# Mutating a minibinder against Psychroflexus shikimate kinase

The target was shikimate kinase from Psychroflexus.

Target sequence: MKRIVICGYMGVGKTTIGKLVSEKIKIPFFDLDQLITIHESSSVKQIFEAKGEIYFRKLEHEVLSNFLKSNKEFVLSLGGGTPLYYNNSSICFEPNEILSVYLEATLGLLVDRLIVESADRPIISHLATKNDLEDFIRKHLFERHHIYAKAKHKVKVDAKTPNDISNEIINLMS

Starting binder: NKIKKAIKKFIRKLTKLIDEKEYLKSLLKYPEYFTEKIQERIKEMLKEAIKKIKELVKKFIKEIKRLLNN

The two are predicted to dock like this:
């Protein structure tokens, strides 16, 4: 049975890497935010606006918990905030039958990727300069790093192709 | 300029919708992961994503024609 959970900061490539792993091992890929939108028939933004963050985080926990209980084979990418709430890090990272991976990028790589994508990401779209973005990401990542690091494995992404990273993850399965 | 900006915005939006469409299609390859109700919801969301793609392309063509005629 193959159960893979991928966590990490926004812009690190969780979806790209997760899809590649899924294709190589022939196990379906799921994105937790998308599972939530399917269950609610609403976007994450719409859920936040209509019902608030407390509701969203409870829903996130319930969808995550049920998904993990009901399925034996998957590649699942978490939202950047998912591990911070409820016992989500525990149910994802502690079980021996789940291969949990923290995709870690340097601050510089994250800044370079996110400055290109900033208009599409509300949490950073208002930041005017590269230095403002860097300062925000540094603090925001610092607040989250310790929880991501609870994943059983850490894979550094800098200077590696998506193919290299996906193969590194697959090698952890053996 | 305005045309370059419009193309960039269109490509961003189109890529997002195509990714959503392809992801929803991929989920339907694994129906055993979902109840029948959720499978129907995925199918409905797929149809809506396709509709949004068609509407976005139509809107973009109209916008480009407007910009080229000015």
């Amino acid at each position: 049975m193959k159960r893979i959970v991928i966590c990490g900061y926004m812009g690190v490539g969780k979806t790209t890497i997760g899809k590649l792993v899924s294709e190589k091992i022939k196990i379906p890929f799921f994105d937790l935010d998308q599972l939530i939108t399917i269950h609610e028939s609403s976007s994450v933004k719409q859920i936040f606006e209509a019902k608030g963050e407390i509701y969203f985080r409870k829903l996130e926990h319930e969808v995550l918990s049920n998904f993990l209980k009901s399925n034996k084979e998957f590649v699942l990418s978490l939202g950047g905030g998912t591990p911070l709430y409820y016992n989500n890090s525990s149910i994802c990272f502690e079980p021996n039958e789940i291969l949990s991976v923290y995709l870690e990028a340097t601050l510089g790589l994250l800044v370079d990727r996110l400055i290109v994508e900033s208009a599409d990401r509300p949490i950073i779209s208002h930041l005017a300069t590269k230095n403002d973005l860097e300062d925000f990401i540094r603090k925001h990542l610092f607040e989250r790093h310790h929880i991501y690091a609870k994943a059983k494995h850490k894979v550094k992404v800098d200077a590696k192709t998506p193919n290299d990273i996906s193969n590194e993850i697959i090698n952890l399965m053996s | 300029n305005k045309i370059k900006k419009a193309i960039k915005k269109f490509i961003r939006k189109l890529t997002k919708l195509i990714d959503e469409k392809e992801y929803l299609k991929s989920l339907l390859k694994y129906p055993e992961y979902f109840t029948e109700k959720i499978q129907e919801r995925i199918k409905e969301m797929l149809k809506e994503a396709i509709k949004k793609i068609k509407e976005l392309v139509k809107k973009f063509i109209k916008e480009i024609k407007r910009l080229l005629n000015n």

All structures and binding outcomes here were computed rather than measured.

## 1. L27I and Y30P

L27I with Y30P was predicted to make the binder far less potent than the running best, then the starting design. Binder Leu27, in helix 1, had rested against target Phe30, and Tyr30, in the following loop, against target Pro28. The mutant could not be placed reliably on the target. Proline may have distorted the loop, though isoleucine's different branching could also have mattered.

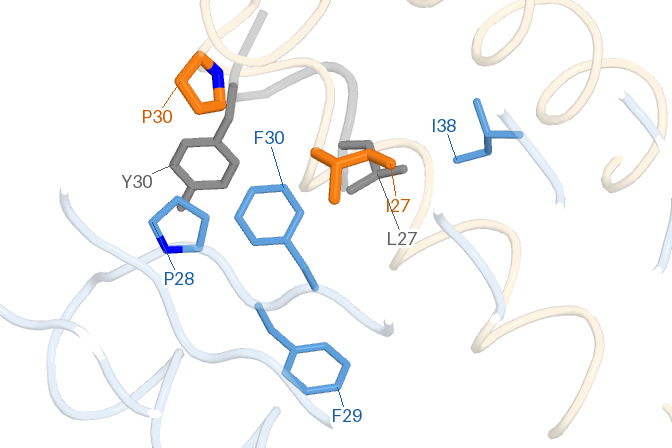
L27I and Y30P near target Pro28 and Phe30, with old side chains gray, new ones orange and target residues blue. Here and below, any dashes link polar atoms that lie close in one sampled model; some don't hold up in repeat predictions, and the text doesn't count them.

## 2. R12K, F34Y and I42V

With R12K, F34Y and I42V in place, the binder appeared in the model to fall far short of the running best. Its Arg12 had formed a salt bridge with target Asp120, its Phe34 had met target Phe30, and its Ile42 had met target Ile38. No trustworthy complex emerged. Each swap was conservative, but together they shortened a charged side chain, added a hydroxyl at a greasy contact and trimmed another.

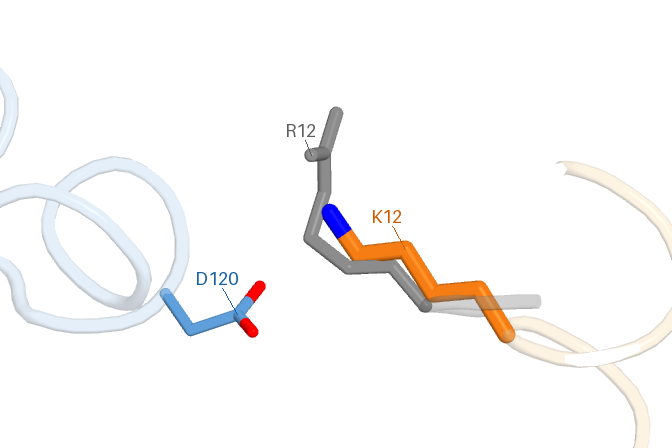
R12K beside target Asp120.

## 3. R41I

The R41I mutant was expected to bind about as well as the running best and was not kept. Binder Arg41, in helix 2, had hydrogen-bonded to target Ser41 and the backbone of target Ile38 and His39. Isoleucine gave up those bonds and leaned on target Ile38, so nonpolar contact apparently made up for them.

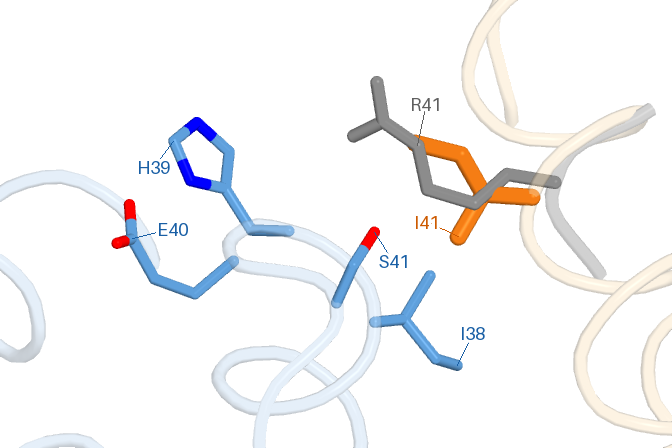
R41I beside target Ile38, His39 and Ser41.

## 4. Y23R, Y30I and Y33F

Predicted affinity after Y23R, Y30I and Y33F dropped sharply below that of the running best. Binder Tyr23 had lain against target Phe29 and Gln34 while hydrogen-bonding to the Asp31 backbone. Binder Tyr33 had touched target Pro28, Phe30, Asn71 and Glu73, bonding to the Glu73 backbone. The mutant had no dependable binding mode, possibly because both tyrosine hydroxyls were gone, although the Pro28 contact at binder position 30 was altered too.

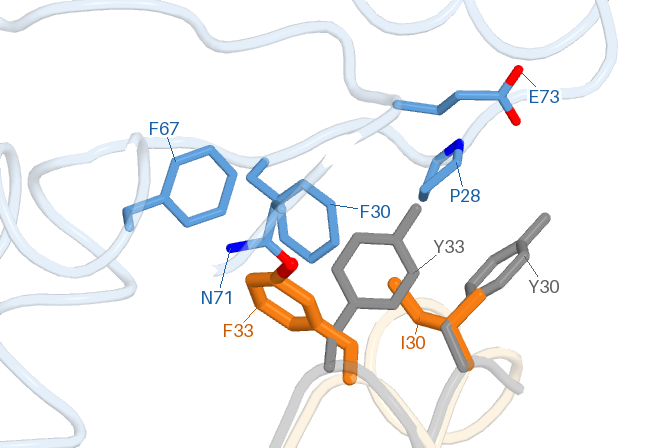
Y33F and Y30I near target Pro28, Phe30 and Glu73.

## 5. L24F, Y33I and M45N

The variant carrying L24F, Y33I and M45N had much lower computed affinity than the running best. Binder Leu24 had made no steady contact, but the other mutations removed the well-connected Tyr33 ring and made Met45, which had touched target Ile38, short and polar. Either loss might explain why the model found no convincing fit.

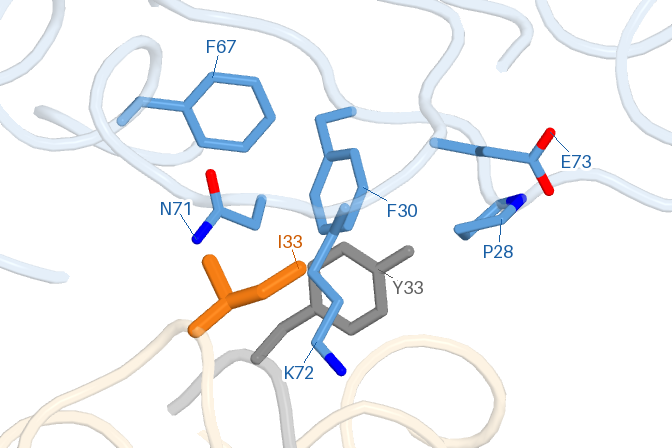
Y33I near target Pro28, Phe30 and Glu73.

## 6. Y30W

Y30W was predicted to make the binder more potent than the running best and was carried forward. Tyrosine had touched target Pro28, whereas tryptophan also reached target Ile27. The broader ring probably covered more of this nonpolar patch.

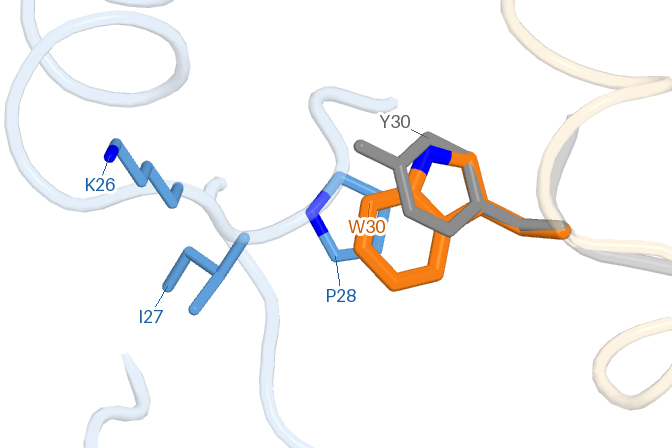
Y30W beside target Ile27 and Pro28.

## 7. D19F and Y33H

With D19F and Y33H in place, the modelled binder badly underperformed the running best, and its position on the target became uncertain. Binder Asp19 had had no lasting contact, so suspicion fell mainly on replacing Tyr33. Histidine is smaller and more polar, and might neither have covered target Pro28 and Phe30 nor reached the Glu73 backbone.

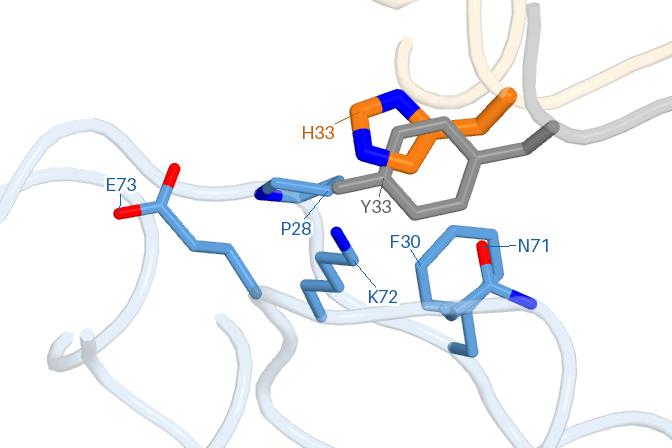
Y33H near target Pro28, Phe30 and Glu73.

## 8. Y23W, Y33F and I38A

The Y23W, Y33F and I38A mutant was expected to bind far less avidly than the running best. The binder's Ile38 had only grazed the target's Ile38, whereas its tyrosines had bonded to the backbone of target Asp31 and Glu73. No reliable complex was found. Keeping aromatic rings did not rescue this combination, hinting again that the hydroxyls mattered.

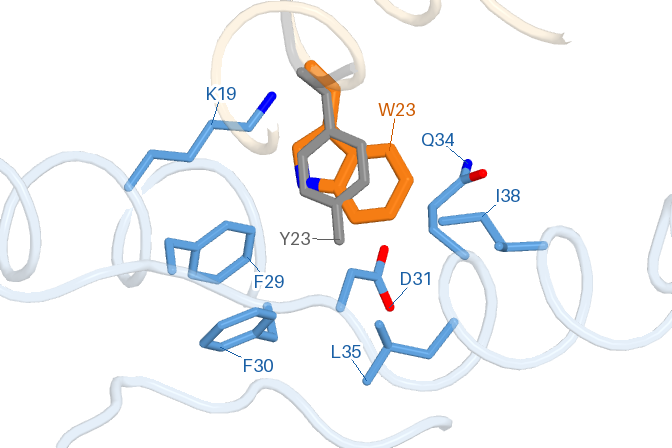
Y23W near target Phe29, Asp31 and Gln34.

## 9. K16E, L27M and I38R

Predicted affinity after K16E, L27M and I38R was reduced relative to the running best. Binder Lys16 had formed a salt bridge with target Asp120, and glutamate put a like charge there instead. Binder Met27 kept target Phe30 and added Ile38, while binder Arg38 lay against target Ile38 and His39. Repulsion plausibly outweighed the extra contacts, though the arginine may itself have been unwelcome.

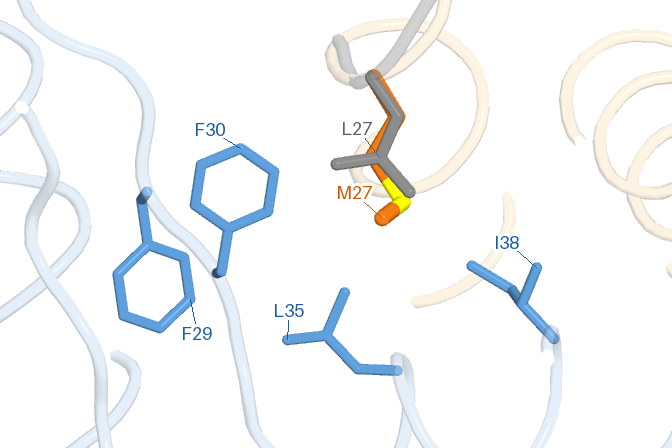
L27M near target Phe30 and Ile38.

## 10. W30V and I38E

The W30V and I38E variant had higher computed affinity than the running best and replaced it. Binder Val30 gave up target Ile27 but kept Pro28 and gained Phe30. In helix 2, Glu38 settled against target Ile38, which isoleucine had hardly reached, and binder Phe34 picked up target Leu35. A large ring at position 30 was evidently dispensable, but neither mutation could be credited alone.

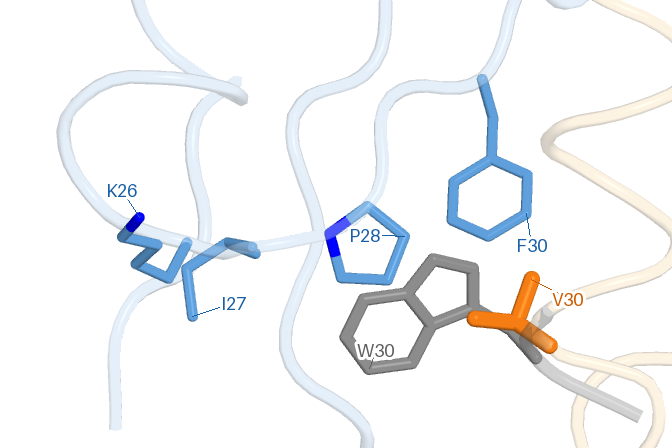
W30V near target Ile27, Pro28 and Phe30.

## 11. E44K

E44K was predicted to leave the binder about as potent as the running best and was not retained. Neither side chain at this helix 2 position touched the target consistently, which probably explained why reversing the charge mattered so little. Binder Arg41 lost its packing against target Ser41 at no evident cost.

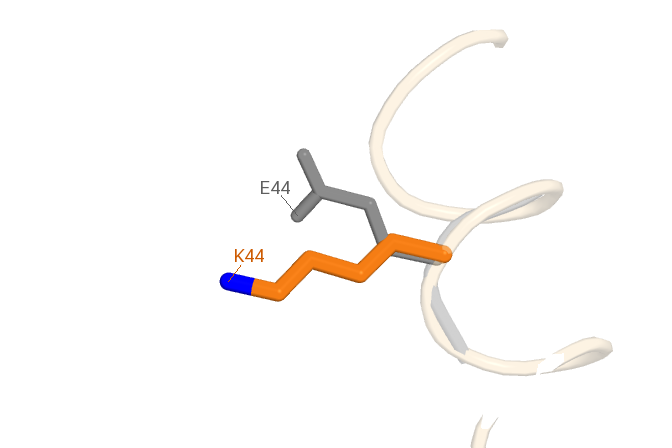
E44K, with no target residue close enough to be drawn.

## 12. L24F

With L24F in place, the binder appeared in the model to underperform the running best. Phenylalanine reached target Gln34, where leucine had made no steady contact, and binder Tyr33 traded target Lys72 for Asn71. The bulkier ring may have nudged the binder into a poorer fit, but the contacts did not settle this.

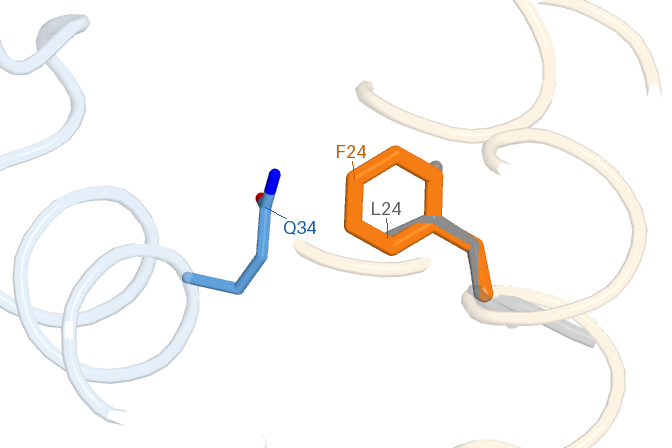
L24F beside target Gln34.

## 13. E38L

The E38L mutant was expected to bind less avidly than the running best. Leucine kept target Ile38 and added His39, but elsewhere binder Val30 lost target Phe30, Arg41 lost its packing on target Ser41, and Tyr33 shifted from target Lys72 to Asn71. Glutamate seemed to support a better overall fit, perhaps because its carboxylate suited the polar surroundings of the target histidine.

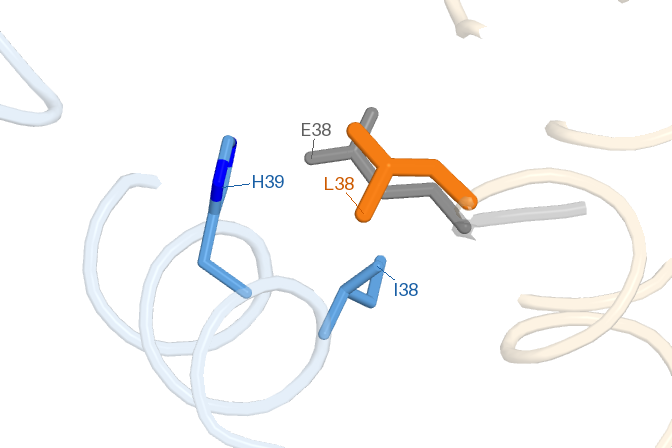
E38L beside target Ile38 and His39.

## 14. L27Q

Predicted affinity after L27Q improved on the running best, and the mutation was kept. Glutamine preserved leucine's contact with target Phe30 and added a hydrogen bond to the backbone of target Phe29, while binder Tyr23 gained packing against target Asp31. The amide probably satisfied an exposed backbone group on this strand, which leucine could not do.

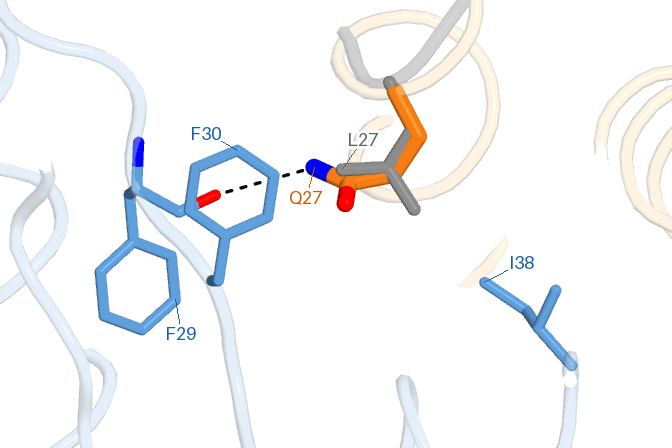
L27Q beside target Phe29 and Phe30.

## 15. Q27E and E32R

The Q27E and E32R variant had far lower computed affinity than the running best and no credible docked arrangement. Unlike glutamine, charged glutamate cannot donate a side-chain hydrogen bond, so the link to target Phe29 may have failed. Binder Glu32 had also lain against target Lys72, where arginine would bring like charges together. Either could have been responsible.

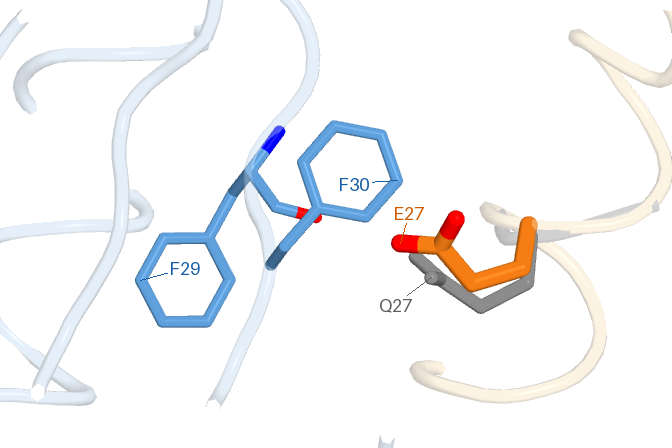
Q27E near target Phe29 and Phe30, with the variant laid onto the earlier design's pose.

## 16. R41N, E44K and M45L

R41N, E44K and M45L together were predicted to make the binder more potent than the running best, and all were carried forward. Binder Asn41 kept the bond to the target Ile38 backbone and still touched Ser41, but dropped arginine's other hydrogen bonds. Leu45 retained methionine's contacts with target Thr37 and Ile38 and added Ser41, which Lys44 merely brushed. Binder Leu24 also reached target Ile38, and binder Glu38 reached His39. Since E44K alone had been neutral, the shorter side chains at 41 and 45 may have helped by letting helix 2 sit more snugly.

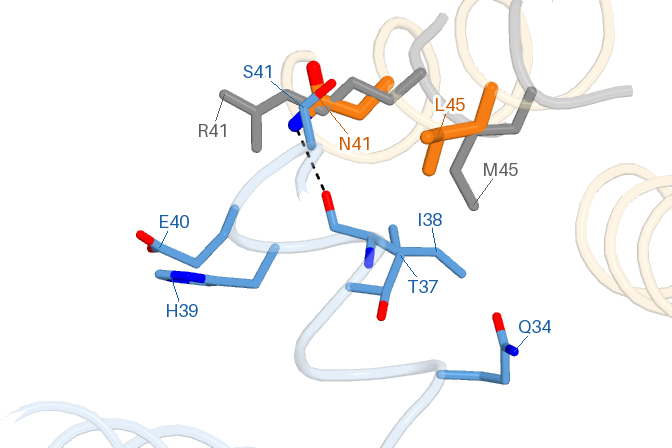
R41N and M45L near target Thr37, Ile38 and Ser41.

## 17. E38R

With E38R in place, the modelled binder fell far behind the running best. Binder Glu38 had rested against target Ile38 and His39, whereas the arginine variant could not be docked with confidence. As this was a lone mutation, the position appeared to tolerate a long, positive side chain poorly.

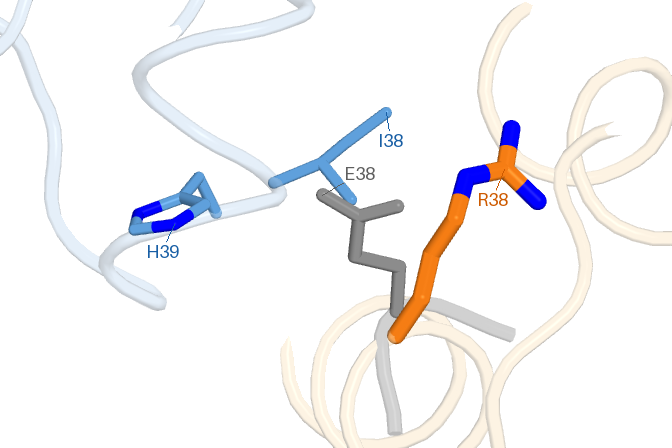
E38R beside target Ile38 and His39.

## What this target wants from a binder

The best design came from trial 16 and was predicted to bind far better than the start. It carried L27Q, Y30V, I38E, R41N, E44K and M45L.

Final binder: NKIKKAIKKFIRKLTKLIDEKEYLKSQLKVPEYFTEKEQENIKKLLKEAIKKIKELVKKFIKEIKRLLNN

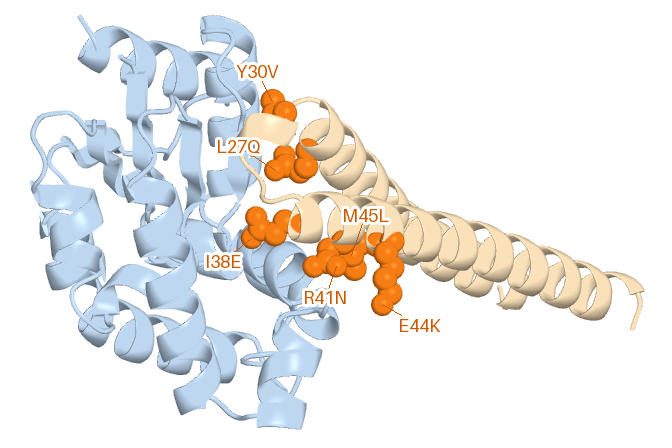
The final complex, with the target pale blue, the binder pale orange and side chains that differ from the start as orange spheres.

The predictions favored nonpolar cover over two target patches. Binder Val30, Tyr33 and Phe34 covered the one formed by target Pro28 and Phe30, while Leu24, Phe34, Ile42 and Leu45 gathered around target Ile38.

They also favored side chains that could both pack and hydrogen-bond to the target backbone: binder Tyr23 to Asp31, Gln27 to Phe29, Tyr33 to Glu73 and Asn41 to Ile38. Glutamine at 27 had direct support from a single mutation. Every variant that replaced Tyr23 or Tyr33 fared far worse, though always alongside other mutations, while position 41 also accepted isoleucine.

For charge, the models favored binder Arg12 and Lys16 facing target Asp120, Glu32 near target Lys72, and Glu38 beside target Ile38 and His39, with position 44 largely indifferent. They argued against phenylalanine at binder position 24, leucine or especially arginine at 38 and, less conclusively, like charges near target Asp120 or Lys72.